# Minibinder variants against bacterial S-adenosylmethionine decarboxylase proenzyme

Target, S-adenosylmethionine decarboxylase proenzyme: MDLLSSRSRGGCNGNVQFDLDMVTYEREKRSVMNTLGRHILGDLWNCDVSCLEDIDYVEKLFVRAALKAGAEVREVAFHKFAPQGVSGVVLISESHLTIHSFPEHGYASIDIYTCGDHLQPEEAFHTIVEGLKCRKYDINEIRRGAVFNT

Starting binder: GLKLTKEEYEDLADRALFNAKLNQKYFGPEDEVPIHNGSEELKDLFKAIRYARKNKIDNKEDYEKSKKEVLKFLNKQ

Modelled complex:
């Protein structure tokens, strides 16, 4: 069933605790494991080409998406490239949102990187998908920066 | 830290005005500035953004007047 279950030591009791003094020390140092950020990667296919080509619309959409996710916007930079396509970034206090559009393919690569539990990056993603009238998308989320404690 | 320095309050006011202008430009009447359960600083920031947006504090010819209005709001919090 599971691809990753093979890495588990399933049902093995005390499989790591061979040195009690060392184990106790490490457990106190490592109380809770967290990640520092969430990185959502989106491949948006079958988007509205006129939206993808319109740098002002794309900027509006991405700034609006950041604001709906609860982010504080710090900087906005969008550029149109020859022969076509828009690239841009909305810098937020908690990282960024970016786009690279390929109007000739009806496609956009986007990423939404957020650090902090107060944000709703899913709201940003859905806002962008709806705004580009994307009819097919792939989404992957990568957790970045594992830390121990809290 | 609930108490901020003068410089930190002025920074919050600048950030609130910048984001309020983006909200005014890109949000429609039905869009709302989210309410956060984050840090007290973030809560104050977003209250200030909402205040500036609602009251259309956007005097582009007198930024210092707009900032002063936002600072008065923040100091009442």
């Amino acid at each position: 069933m599971d691809l990753l279950s093979s890495r588990s030591r399933g049902g093995c009791n005390g499989n790591v605790q061979f040195d009690l003094d060392m184990v106790t020390y490490e457990r106190e140092k490592r109380s809770v494991m967290n990640t520092l950020g969430r990185h959502i990667l989106g491949d948006l296919w079958n988007c509205d080409v006129s939206c993808l080509e319109d740098i002002d619309y794309v900027e509006k959409l991405f700034v609006r998406a950041a604001l709906k996710a609860g982010a504080e916007v710090r900087e906005v930079a969008f550029h149109k490239f020859a022969p076509q396509g828009v690239s841009g970034v909305v810098l937020i206090s908690e990282s960024h949102l970016t786009i690279h559009s390929f109007p000739e393919h009806g496609y956009a690569s986007i990423d939404i990187y957020t650090c902090g539990d107060h944000l709703q990056p899913e709201e940003a993603f859905h806002t962008i998908v709806e705004g580009l009238k994307c009819r097919k998308y792939d989404i992957n989320e990568i957790r970045r920066g594992a830390v121990f404690n809290t | 830290g609930l108490k901020l320095t003068k410089e930190e309050y002025e920074d919050l006011a600048d950030r609130a005005l910048f984001n309020a202008k983006l909200n005014q430009k890109y949000f429609g009447p039905e869009d709302e500035v989210p309410i956060h359960n984050g840090s007290e600083e973030l809560k104050d920031l977003f209250k200030a953004i909402r205040y500036a947006r609602k009251n259309k504090i956007d005097n582009k010819e007198d930024y210092e007047k707009s900032k002063k209005e936002v600072l008065k709001f923040l100091n009442k919090q």

All structures here are computer models, and every effect on binding is predicted from them rather than measured.

## Binder helix 1

Carrying F18V, the binder is predicted to bind worse than the reference, meaning the best design so far, here the starting sequence. Binder F18 lies against target V73 and R74, where a loop runs into a strand. The valine mutant cannot be placed reliably on the target, but its short, branched side chain probably falls short of the surface that the ring covers.

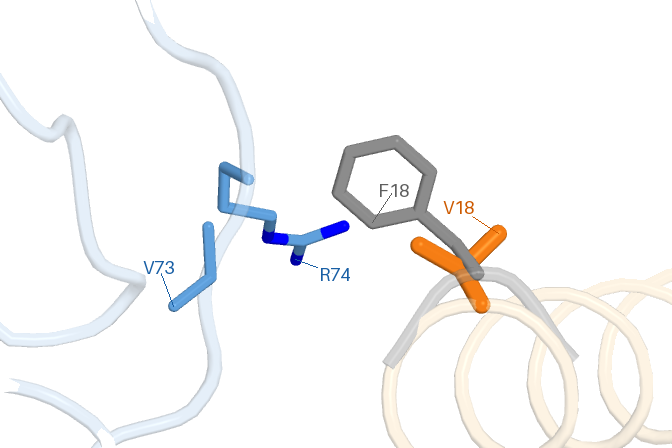
F18V beside target V73 and R74, with the old side chain in gray, the new one in orange and target residues in blue. Only one of the repeated predictions is pictured each time, with dashes for its possible hydrogen bonds; the discussion ignores those that don't recur across predictions.

For N19Y, predicted binding deteriorates sharply relative to the reference. Binder N19 fits against target E72 and V73 and hydrogen bonds to the V73 backbone. The mutant has no trustworthy bound model. A plausible reading is that tyrosine is too large for this spot and cannot put its hydroxyl where the small amide sits.

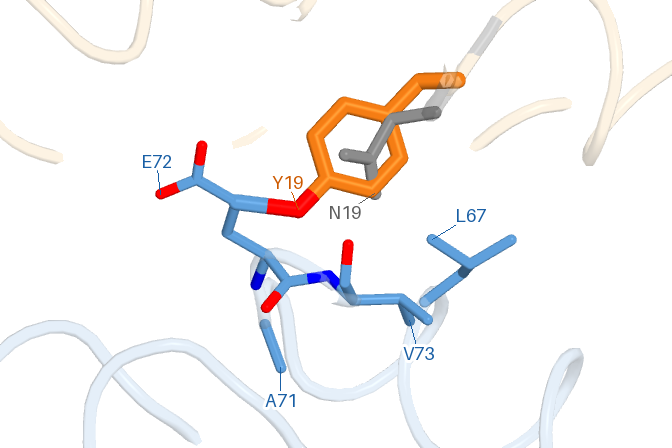
N19Y with target L67, A71, E72 and V73.

N23Y in the binder, when compared with the reference, produces much tighter predicted binding. The asparagine only grazes L67 on the target helix, whereas tyrosine settles against it, and covering this hydrophobic side chain probably accounts for the gain. Binder Y26 also picks up contact with target R64, while binder D31 loses its salt bridge to R64 and binder L42 eases off target H118. This mutant becomes the reference.

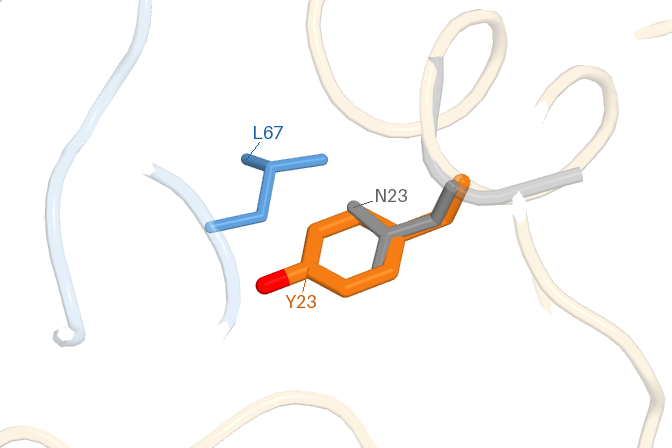
N23Y next to target L67.

## Around target E72

Modelled binding by the L42H mutant resembles that of the reference. On binder helix 2, the leucine skims target E72, E94 and H118, and histidine is just as loosely engaged with E72, S93 and E94. The salt bridge from binder D31 to target R64 returns, among other small shifts, without a net benefit. Position 42 appears peripheral, and the reference keeps leucine.

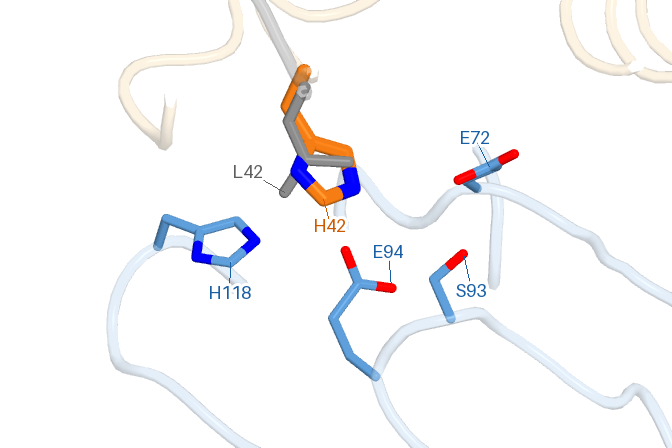
L42H near target E72, S93, E94 and H118.

It seems that R15Q/F18Q, when placed in the reference, is highly unfavorable to predicted binding. On helix 1, binder R15 forms a salt bridge with target E72, and binder F18 covers target V73 and R74. Two neutral, polar glutamines remove the charge and the aromatic surface together. No dependable bound arrangement emerges, and this mutant alone cannot apportion the loss.

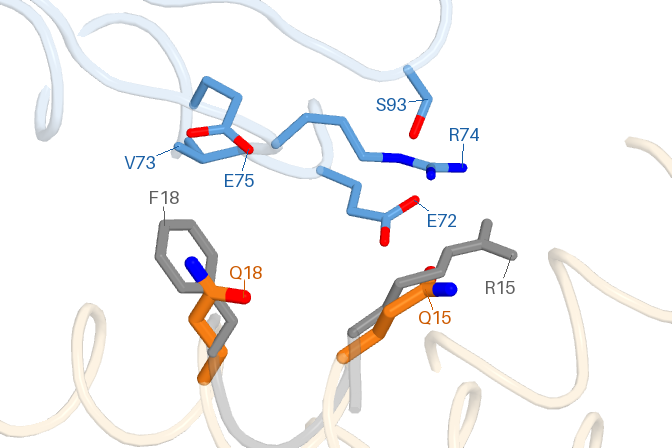
R15Q/F18Q with target E72, V73, R74, E75 and S93.

Computed binding to the target under R15Q alone is severely impaired. Glutamine still rests against target E72 and R74 but cannot form the salt bridge. Binder F18 also loses contact with target R74, as does binder P34 with target G70. Pairing with E72 appears to be worth more than any repulsion between arginine and the nearby target R74, so R15 stays.

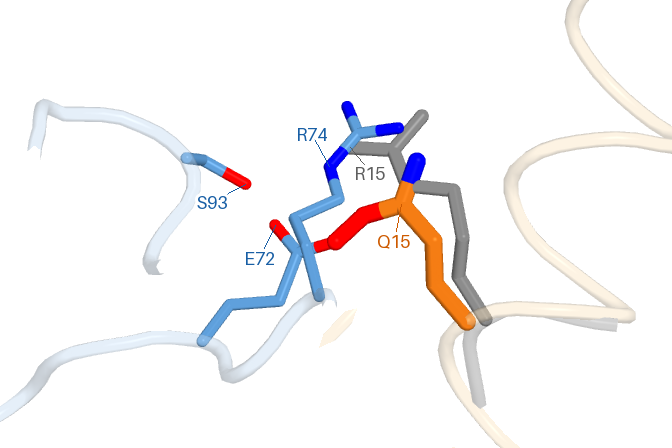
R15Q with target E72, R74 and S93.

## The binder's loop and helix 2

Carrying F27L/H36Y, the binder is expected to bind like the reference. Both positions lie in the loop after helix 1. Leucine meets target R64, L67 and K68 just as phenylalanine does, and tyrosine takes over the histidine's contact with target H118. Binder D31 gains a salt bridge to target K68, while binder F18 and F46 shed some contact. Each replacement seems to do much the same job as the original, and neither is kept.

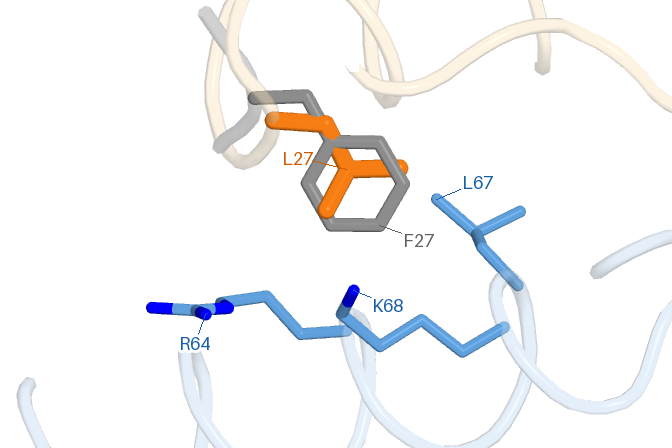
F27L against target R64, L67 and K68.

With L45N/F46Q, predicted binding stays essentially unchanged from the reference. On helix 2, asparagine at 45 keeps the contact with target E72 and adds a hydrogen bond to it. Glutamine at 46 gives up the ring's packing against target G70 and E72, merely brushing G70 and H118, and binder P34 and H36 lose contacts too. The new hydrogen bond may offset these losses, or these contacts may matter little. The pair is not carried forward.

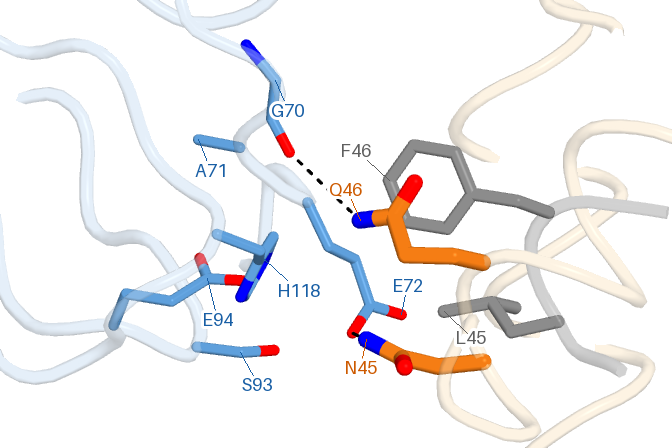
L45N/F46Q with target G70, A71, E72, S93, E94 and H118.

Compared with the reference, H36Q/D44L produces tighter binding in the prediction. Histidine at 36 leans on target H118, whereas the flexible glutamine hydrogen bonds to the backbone of target G70. Binder P34 gains contact with target K68, and binder L42 with H118. Position 44 has no consistent contact with the target as either residue. The glutamine is thus the more visible explanation, although an indirect effect of D44L cannot be excluded. Both substitutions enter the reference.

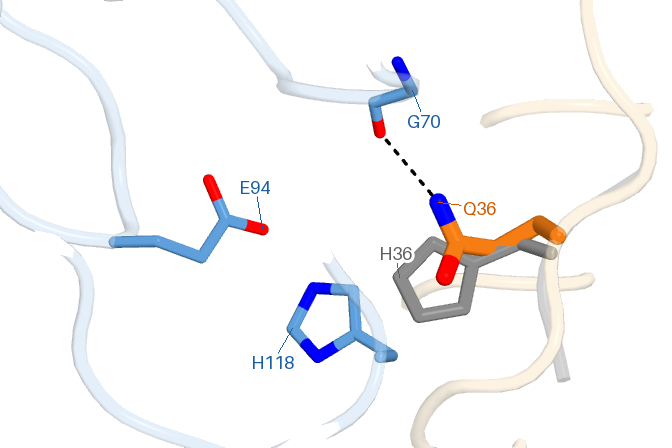
H36Q with target G70, E94 and H118.

Predicted binding by the F27G/F46W mutant trails far behind that of the reference. Glycine at 27 makes a backbone hydrogen bond to target R64 but has no side chain to cover R64, L67 and K68. Binder P34 also comes away from target K68 and G70, as might happen with a more flexible loop. Tryptophan at 46 contacts target G70 as phenylalanine does. The missing side chain at 27 is the likelier cause, though the bulkier tryptophan may contribute.

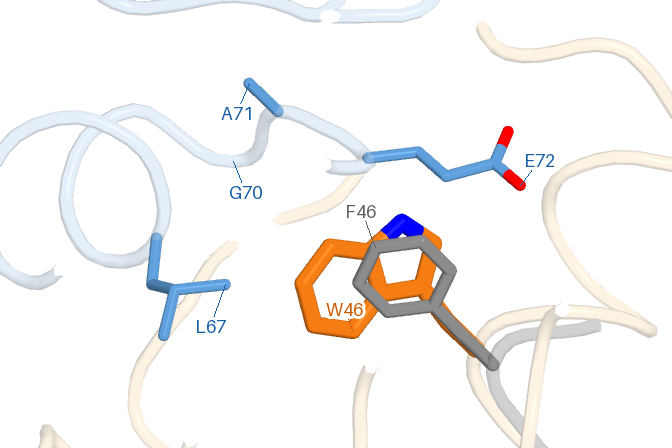
F46W with target L67, G70, A71 and E72.

## Target V73 and the neighboring helix

N19L, when placed in the reference, seems strongly unfavorable to modelled binding. Leucine is close to asparagine in size and sits against target E72 and V73, but its side chain cannot hydrogen bond to the V73 backbone. Along helix 1, binder F18, L22 and Y26 lose contact with target V73, V63 and R64, respectively. This suggests that the asparagine both satisfies a backbone polar group and helps seat the helix.

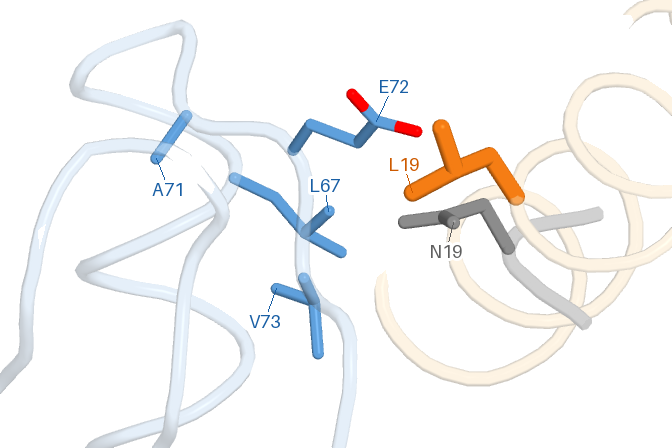
N19L with target L67, A71, E72 and V73.

Binding to the target under F27M/N37K is predicted to improve. Methionine keeps the contacts with target R64 and L67 while releasing K68, which now forms a salt bridge with binder D31. The long lysine at 37 lies against target H118, which asparagine hardly reaches. Binder N19 also nestles closer to target E72 and V73, although binder Y26 and P34 lose some packing. Either substitution or both could be responsible, and the mutant becomes the reference.

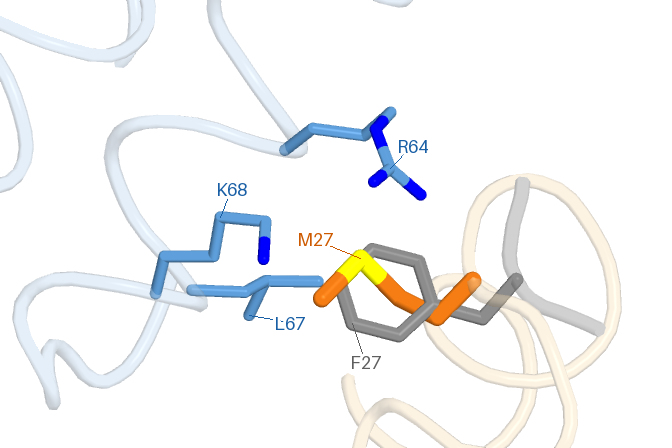
F27M against target R64, L67 and K68.

Carrying F18Y, the binder is computed to bind about as well as the reference. Tyrosine covers target V73 and R74 as phenylalanine does, and its hydroxyl adds no evident interaction. Set beside the valine result, this suggests that the aromatic ring is what counts here. The reference retains F18.

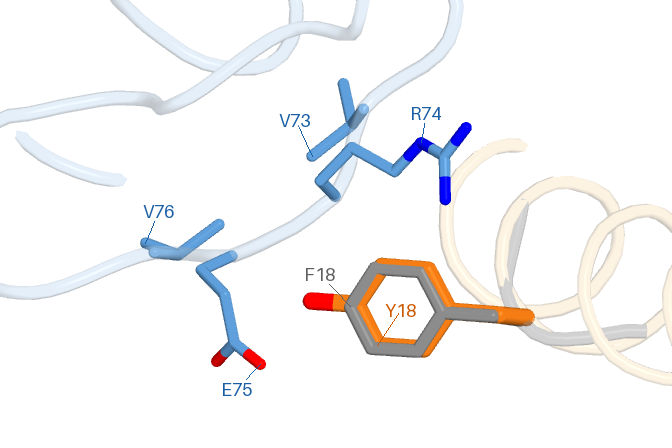
F18Y alongside target V73, R74, E75 and V76.

For N19S/Q36D, expected binding deteriorates relative to the reference. The shorter serine scarcely reaches target E72 and V73 and loses the hydrogen bond to the V73 backbone. Aspartate at 36 finds no lasting partner, giving up both the target G70 backbone and H118. It is shorter than glutamine, and its charged side chain cannot donate a hydrogen bond. Each substitution removes a link to the target backbone, so either may explain the decline.

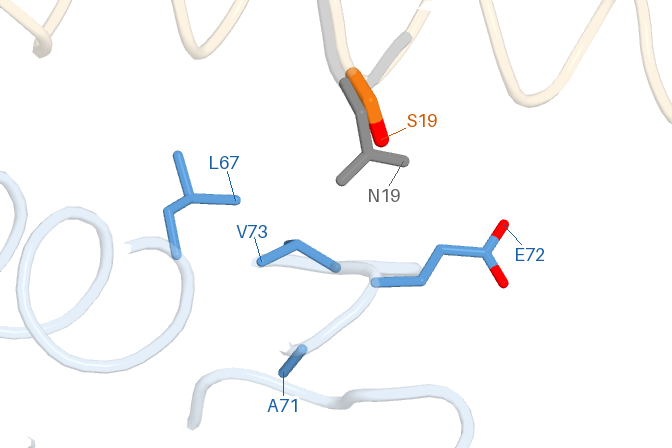
N19S with target L67, A71, E72 and V73.

N19T/Y26R produces much looser predicted binding than the reference. Threonine keeps a hydrogen bond to the target V73 backbone but loses the asparagine's close fit against E72 and V73. Arginine at 26 trades the tyrosine's hydrogen bond to target E59 for a salt bridge and retains the contacts with K60, V63 and R64. These modest changes do not fully explain so large a drop. Poorer fit at 19 may matter, as may a positive charge near target K60 and R64.

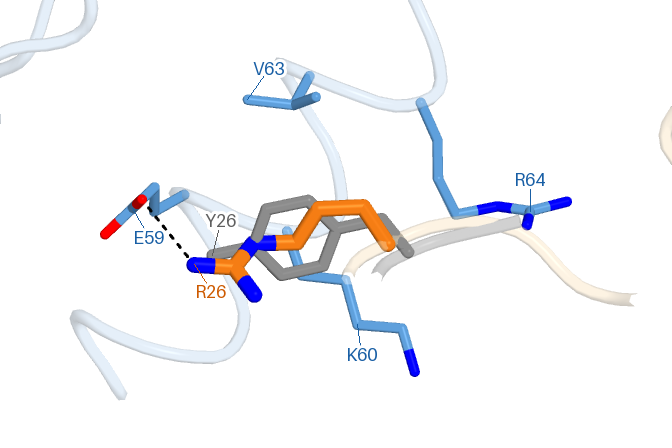
Y26R with target E59, K60, V63 and R64.

Computed binding by the L22I/L45Y mutant falls far short of the reference. Isoleucine, which branches closer to the backbone, keeps target V73 but shifts from V63 to L67. Tyrosine at 45 still meets target E72. Further off, binder Q36 loses its hold on target G70 and H118, and binder D31 its salt bridge to target K68. The altered shape at 22 or the extra bulk at 45 may displace the binder enough to disturb its loop, but the two cannot be separated.

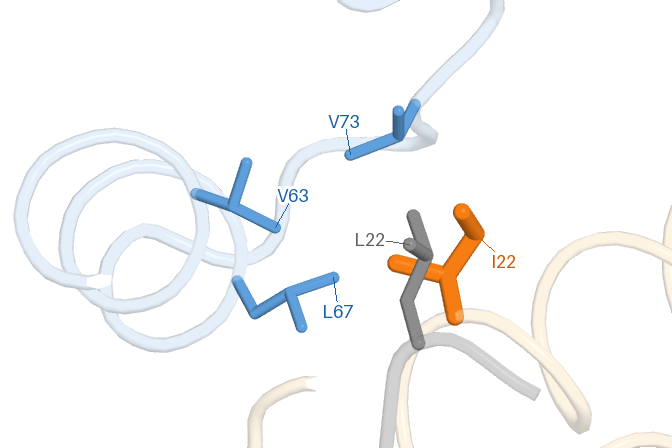
L22I among target V63, L67 and V73.

## The whole interface

The best design overall carries N23Y/F27M/H36Q/N37K/D44L. Its interface is modelled with confidence, and it is predicted to bind far better than the starting binder.

Its sequence: GLKLTKEEYEDLADRALFNAKLYQKYMGPEDEVPIQKGSEELKLLFKAIRYARKNKIDNKEDYEKSKKEVLKFLNKQ

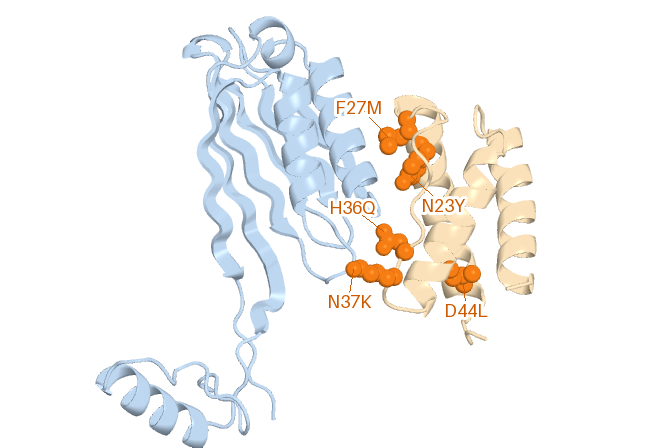
The final complex, with the target in pale blue, the binder in pale orange and side chains that differ from the start as orange spheres.

The predictions favor a binder whose first helix spans the target's E72 to R74 stretch and the adjacent helix. Toward that stretch, they favor arginine at binder position 15 to pair with E72, an aromatic ring at 18 over V73 and R74, and asparagine at 19 to fit closely and hydrogen bond to the V73 backbone. Toward the target helix, tyrosine at 23 covering L67 gives the clearest single gain. Binder L22 and Y26 are best retained, though the evidence for each comes from a double mutant.

In the binder's loop, the predictions favor a sizeable hydrophobic side chain at 27 against target R64 and L67, with methionine, phenylalanine and leucine all accommodated. Glutamine at 36, bonded to the target G70 backbone, and lysine at 37, against target H118, each belong to a favorable pair of substitutions. Helix 2 accepts polar residues at 42, and at 45 and 46 together.

The models disfavor replacing the charge at 15 with glutamine, shrinking the ring at 18 to valine, and putting a bulky or nonpolar side chain at 19. Serine or threonine at 19, isoleucine at 22, arginine at 26, glycine at 27, aspartate at 36 and bulkier aromatics at 45 or 46 appear only in unfavorable pairs, so each calls for caution.